# Side-chain swaps in a minibinder against a Pleosporineae cell wall protein

Target, a cell wall protein from Pleosporineae: MLFRLLTLLFAASGAYALPKALRREAQANSSCDALKYSHLIGSIQETMFIQKQELQGLQTLLSLSTNTGSLTAPTNGTQSDFQLNQISIVSAELKAIAIRERSQILADELSSPSAKGLAMVAQSQAAVMIDMQSLKEGREGDTKMLESLVRRVKDAMIQEEKNLNVADGECGK

Starting minibinder: MTIREVGELLNKKYDEYLAMIQEDPDKGEEYAEMLEELLEDIIYDNVEHPELKEDRLEFAETIMEIVYVPIFFIKRRM

Computed backbone of the complex, before any changes:
């Protein structure tokens, strides 16, 4: 209830009217839309930061998966450390997917050749998400799956670095 | 600084932050606050180029949303 009132205080629509006037001035330049390229580059870097966070979470799950036979069963309905880490990693991947979708929109608007590499990341993220959600505490094979997930996230980060380099080369330095 | 140079600087500082948590996870929140101060300094460093500020604010917002999560992960690993 109280947060709804604070949201209304921040809904000063007058601030959103100014960006269109500024964008018209920026479009008077060359065919290179420097502002959109900056957004594309920044969004790719944001994804890479989240992927580092995913790797930290996957390493923790990997460590927990090797402690078979420990007292990891939840008491009184509380979530286990494994479940909490899994939720956090899935949440991070969802955010990375949303940012990558924004990157694809920008890349398409710019006709950036990074669009191909972004599509490769999209396929990887979809498969990784399914496998992250399939993990079950104590299930045989989790360790191998987690090792595979670590490698696949690292490979996606390598692809994002290639996408970054391609996008950065498009707009004059 | 370009947005790419900003991201590379933050990437280096984030790696240092992860290493610091690994060495002393009980100080993780203190280390996270230091990284947040760096992010604020980077944003303000662009006062001369207001057309680039929106990019840096989005980037900083994304990092600030996730900056505390590695403390949780690393503590549970140890």
């Amino acid at each position: 209830m109280l947060f709804r009132l604070l949201t209304l205080l921040f809904a000063a629509s007058g601030a959103y009217a100014l960006p269109k006037a500024l964008r018209r001035e920026a479009q008077a330049n060359s065919s290179c839309d420097a502002l959109k390229y900056s957004h594309l580059i920044g969004s790719i870097q944001e994804t890479m930061f989240i992927q580092k966070q995913e790797l930290q979470g996957l390493q923790t799950l990997l460590s927990l998966s090797t402690n078979t036979g420990s007292l990891t069963a939840p008491t009184n309905g509380t979530q286990s450390d494994f479940q909490l880490n899994q939720i956090s990693i899935v949440s991070a991947e969802l955010k990375a997917i949303a940012i990558r979708e924004r990157s694809q929109i920008l890349a398409d608007e710019l006709s950036s050749p990074s669009a191909k590499g972004l599509a490769m990341v999209a396929q990887s993220q979809a498969a990784v998400m399914i496998d992250m959600q399939s993990l079950k505490e104590g299930r045989e094979g989790d360790t191998k799956m987690l090792e595979s997930l670590v490698r696949r996230v690292k490979d996606a980060m390598i692809q994002e670095e290639k996408n970054l380099n391609v996008a950065d080369g498009e707009c004059g330095k | 600084m370009t947005i790419r140079e900003v991201g590379e600087l933050l990437n280096k500082k984030y790696d240092e932050y992860l290493a610091m948590i690994q060495e002393d996870p009980d100080k993780g929140e203190e280390y996270a606050e230091m990284l947040e101060e760096l992010l604020e300094d980077i944003i303000y460093d662009n006062v001369e180029h207001p057309e680039l500020k929106e990019d840096r604010l989005e980037f900083a917002e994304t990092i600030m949303e996730i900056v505390y999560v590695p403390i949780f992960f690393i503590k549970r690993r140890m």

All structures and outcomes here were computed rather than measured, and remain unverified predictions.

1. The binder swaps D15N, L52P and E58L were together predicted to be very harmful, and the starting design remained the current lead. No reliable pose emerged. D15 in helix 1 had formed a salt bridge with target K52, while in helix 3, L52 had grazed target S38 and E58 had lain near target E46. Proline may have disrupted that helix, though its effect was not isolated.

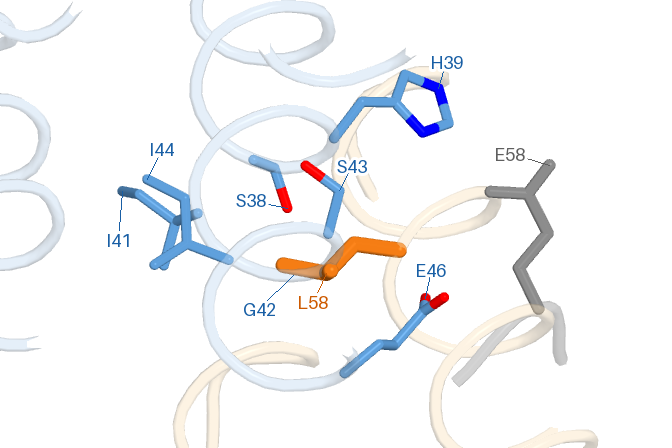
E58L overlaid on the earlier pose near target H39 and E46, with the old side chain gray, the new one orange and target residues blue. In every panel, a dashed line is a polar contact in that particular model; the description keeps to bonds found in a majority of the models.

2. A mutant carrying E58F, T62A and F72M in helix 3 was computed to be unfavorable. F58 replaced a like-charge pairing with packing against target H39, E46 and R102. However, A62 lacked the hydroxyl that had hydrogen-bonded to target E46, and M72 only brushed target N85, where F72 had packed. These losses may have outweighed the gain.

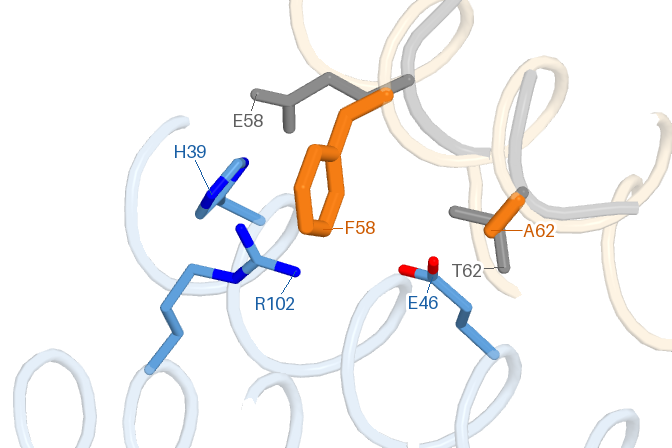
E58F and T62A near target H39, E46 and R102, with the old binder overlaid on the new pose.

3. On its own, F73M was predicted to be severely harmful. F73, late in helix 3, had rested against target Q53, Q56, G57, N85 and S88, and the mutant had no dependable pose. Flexible methionine was probably a poor substitute for a broad, rigid ring.

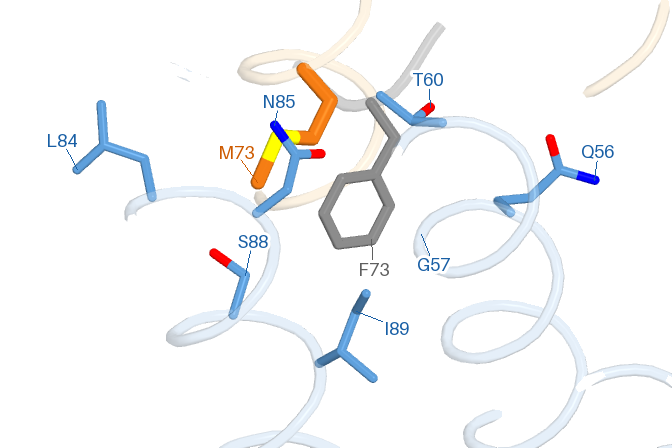
F73M overlaid on the earlier pose near target Q56, G57, N85 and S88.

4. Combining E8Q, Y14R and F73I was computed to be highly unfavorable. E8 had scarcely reached target Q45, but Y14 in helix 1 had packed against target F49 and K52. Two aromatic contacts were thus removed at once, and either loss could explain why the binder could not be placed with confidence.

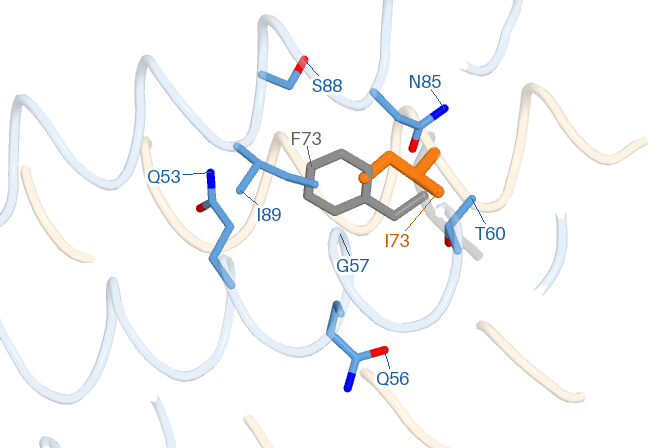
F73I overlaid on the earlier pose near target Q53, Q56 and N85.

5. The mutant with G7L, E54Y and E58R was predicted to be harmful. L7 packed against target I41 and Q45, but binder I3 lost its own contact with I41. Position 54 made no lasting contact before or after. R58 gained a salt bridge to target E46 while lying near target R102, apparently trading one repulsion for another.

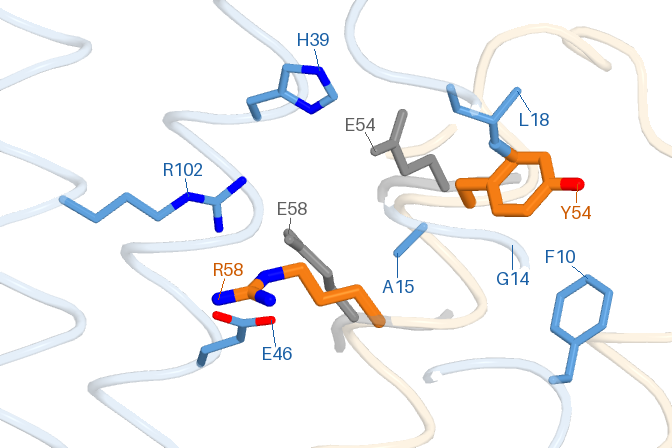
E58R and E54Y, shown with target H39, E46 and R102.

6. R4L, near the start of helix 1, was computed to be unfavorable. Leucine preserved the packing against target I41, L164 and D168. It lost arginine's hydrogen bond to target N165 and salt bridge to D168, suggesting that the charged tip mattered.

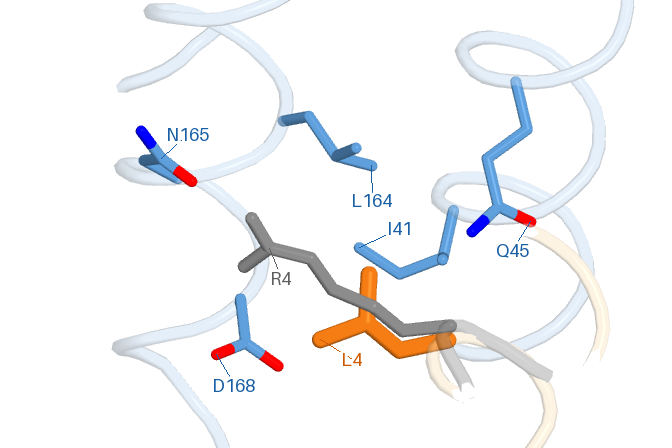
R4L beside target I41, L164, N165 and D168.

7. E8N was predicted to be helpful, and this mutant became the current lead. The shorter, neutral side chain in helix 1 only skimmed target Q45, as glutamate had. Binder I3 gained packing against target G42, while binder F73 lost it against target Q53. These small shifts did not clearly explain the gain.

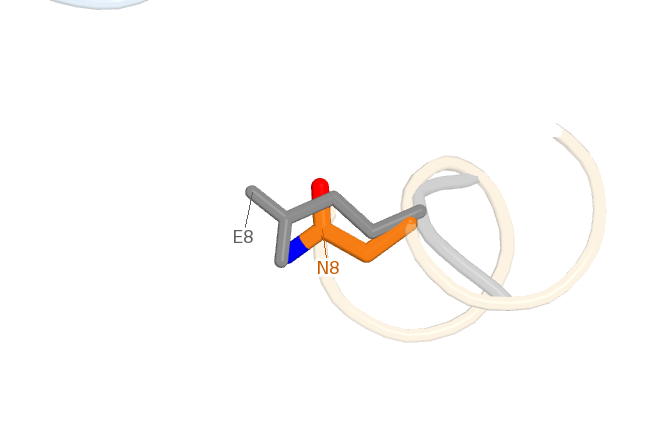
E8N, with no target residue close enough to be drawn.

8. Against the new lead, I66L in helix 3 was computed to be unfavorable. Isoleucine had packed against target I50 and Q53. Leucine exchanged I50 for target F49 and added a backbone-mediated hydrogen bond with Q53, while contacts shifted at binder I3, R4 and R77. The position of the side chain's branch seemed to matter even at equal size.

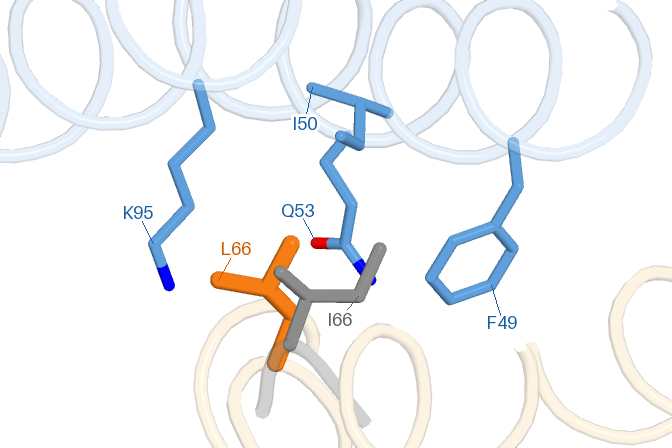
I66L among target F49, I50, Q53 and K95.

9. The single swap Y14D was predicted to be very harmful. Tyrosine had lain against target F49 and K52, and aspartate left no credible pose. A short, charged group probably could not cover the nonpolar ring of F49, in keeping with the earlier mutant containing Y14R.

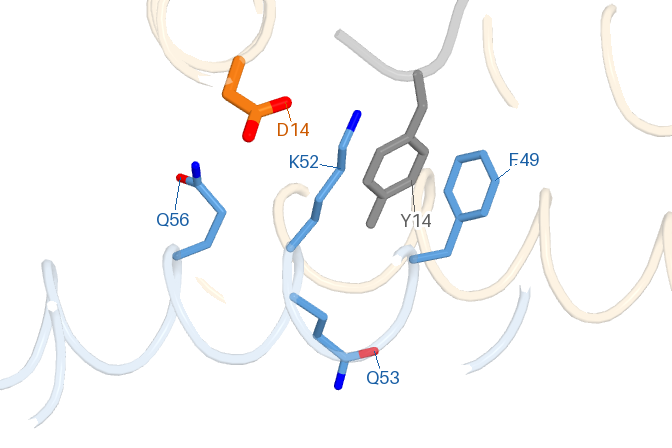
Y14D overlaid on the earlier pose near target F49, K52 and Q53.

10. Together, I3Y, G7A and L52N were computed to be strongly unfavorable, leaving the pose uncertain. I3 had fitted against target S38, I41 and G42, whereas G7 and L52 had made only glancing contacts. Tyrosine may have crowded that site, but the three effects could not be separated.

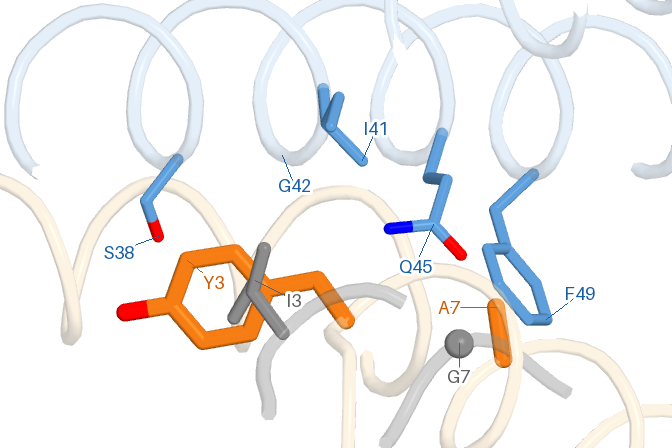
I3Y and G7A overlaid on the earlier pose near target S38, I41, G42 and Q45.

11. R4N with E51D and R76K was predicted to be markedly harmful. N4 hydrogen-bonded to target Q45 and D168 but gave up the salt bridge and the contacts with target L164 and N165. D51 remained peripheral, K76 kept a salt bridge to target D81, and binder D55 lost its hydrogen bond to target S38. As with R4L, losing arginine's reach and charge was a plausible cause.

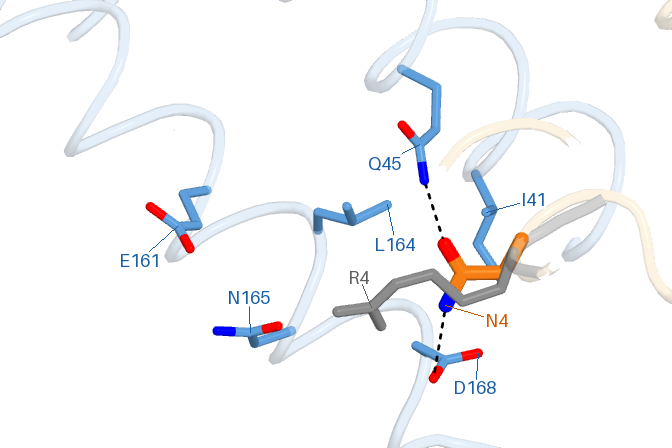
R4N near target Q45, L164, N165 and D168.

12. The swaps N11V, D15N and M64I were computed to be highly favorable, and all were carried into the current lead. In helix 1, V11 packed against target F49 in place of asparagine's hydrogen bond to target K52, and N15 abandoned the salt bridge to K52. Position 64 in helix 3 had no steady target contact either way. Binder N8 gained a hydrogen bond to target Q45, and binder Y14 reached target Q53. Nonpolar cover for F49 may have driven the gain, though no swap was tested alone.

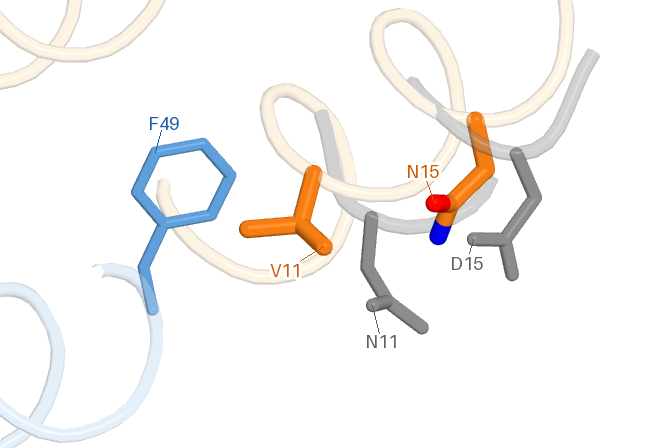
N11V and D15N with target F49, the old binder overlaid on the new pose.

13. F72E, late in helix 3, was predicted to be very harmful relative to this lead. Neither side chain touched the target consistently, yet the pose shifted and binder R4 gained a salt bridge to target E161. Direct contacts did not account for the decline.

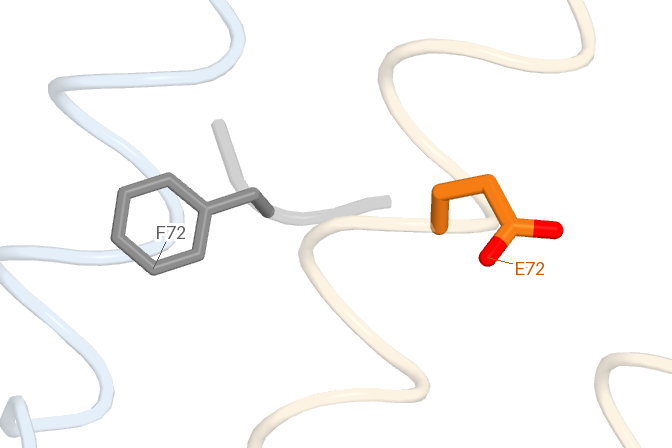
F72E, with the old binder overlaid on the new pose and no target residue near enough to be drawn.

14. A mutant combining G7Q, R56N and R77H was computed to be strongly unfavorable, with no trustworthy pose. R56 in helix 3 had hydrogen-bonded to target Q45 and the backbone of target G42, a span probably too long for asparagine. G7 and R77 had only grazed the target, although their swaps could also have contributed.

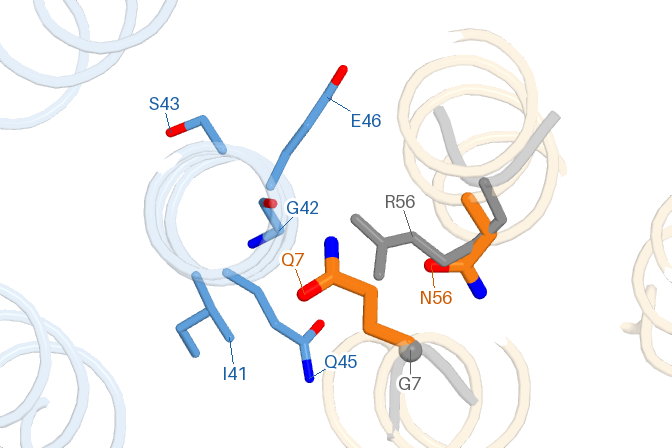
R56N and G7Q overlaid on the earlier pose near target G42, Q45 and E46.

15. Three helix 3 swaps, I63L, F73E and R77M, were predicted to be severely harmful. I63 had packed against target F49, F73 against target N85, and R77 had brushed target T60. The binder adopted a different pose in which none of the replacements made steady contact, consistent with the earlier mutants lacking the ring at 73.

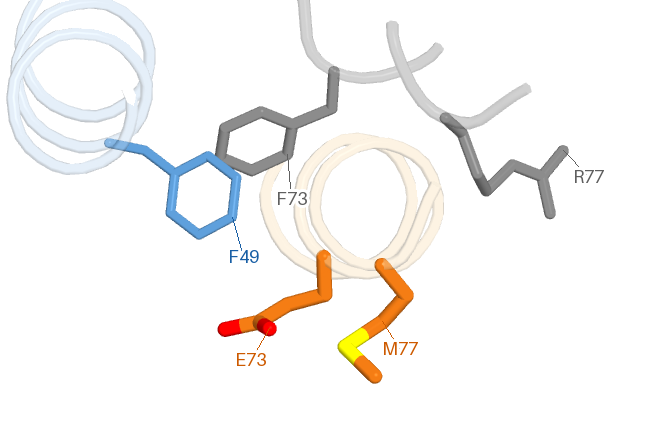
F73E and R77M with target F49, the old binder overlaid on the new pose.

16. F59L was computed to be highly unfavorable. F59, midway along helix 3, had spanned target Q45, E46 and F49, and leucine gave no convincing pose. Hydrophobicity alone was evidently insufficient where an aromatic face had been.

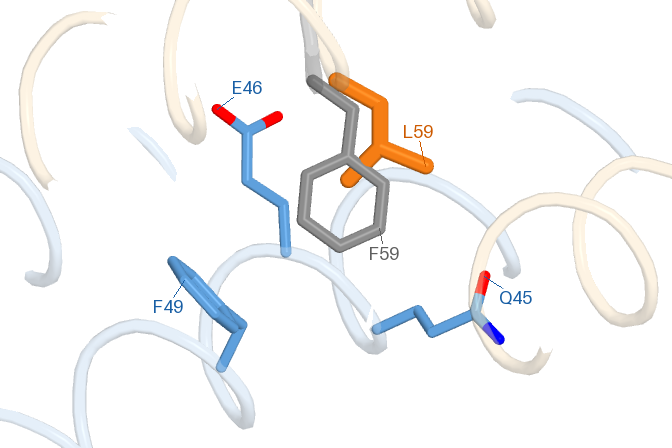
F59L overlaid on the earlier pose beside target Q45, E46 and F49.

The best design overall was mutant 12, carrying E8N, N11V, D15N and M64I. It was predicted to be far more favorable than the start, with a confidently modelled interface.

Final sequence: MTIREVGNLLVKKYNEYLAMIQEDPDKGEEYAEMLEELLEDIIYDNVEHPELKEDRLEFAETIIEIVYVPIFFIKRRM

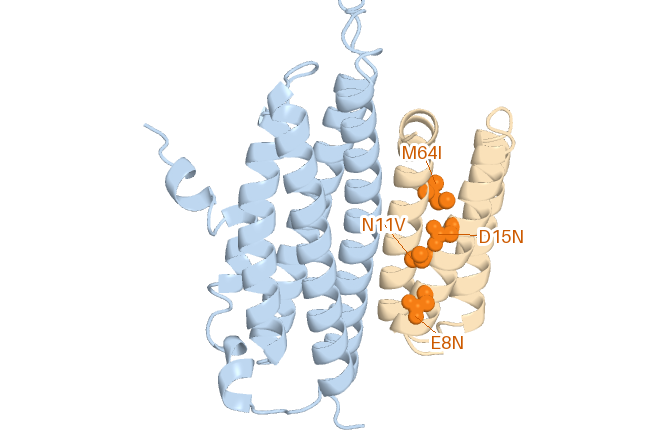
The final complex, with the target pale blue, the binder pale orange and side chains that differ from the start as orange spheres.

The predictions favored a nonpolar cluster around target F49, formed by binder V11, Y14, F59, I63 and I66. Single swaps supported aromatic rings at binder positions 14, 59 and 73, the last against target N85, and isoleucine over leucine at 66.

Around that cluster, they favored arginine at binder position 4 for target N165 and D168, and neutral asparagine at 8 near target Q45. Binder R56 bonded to target G42 and Q45, and binder T62 to target E46, although both were changed only in combinations. Binder D55 and E65 paired with target H39 and K95, respectively, but were never varied. The salt bridge to target K52 appeared dispensable.

The predictions argued against replacing the aromatic rings with smaller or charged groups, removing the charge at binder position 4, or placing glutamate at 72. Proline in helix 3 and added bulk at binder position 3 were also suspect, on weaker evidence.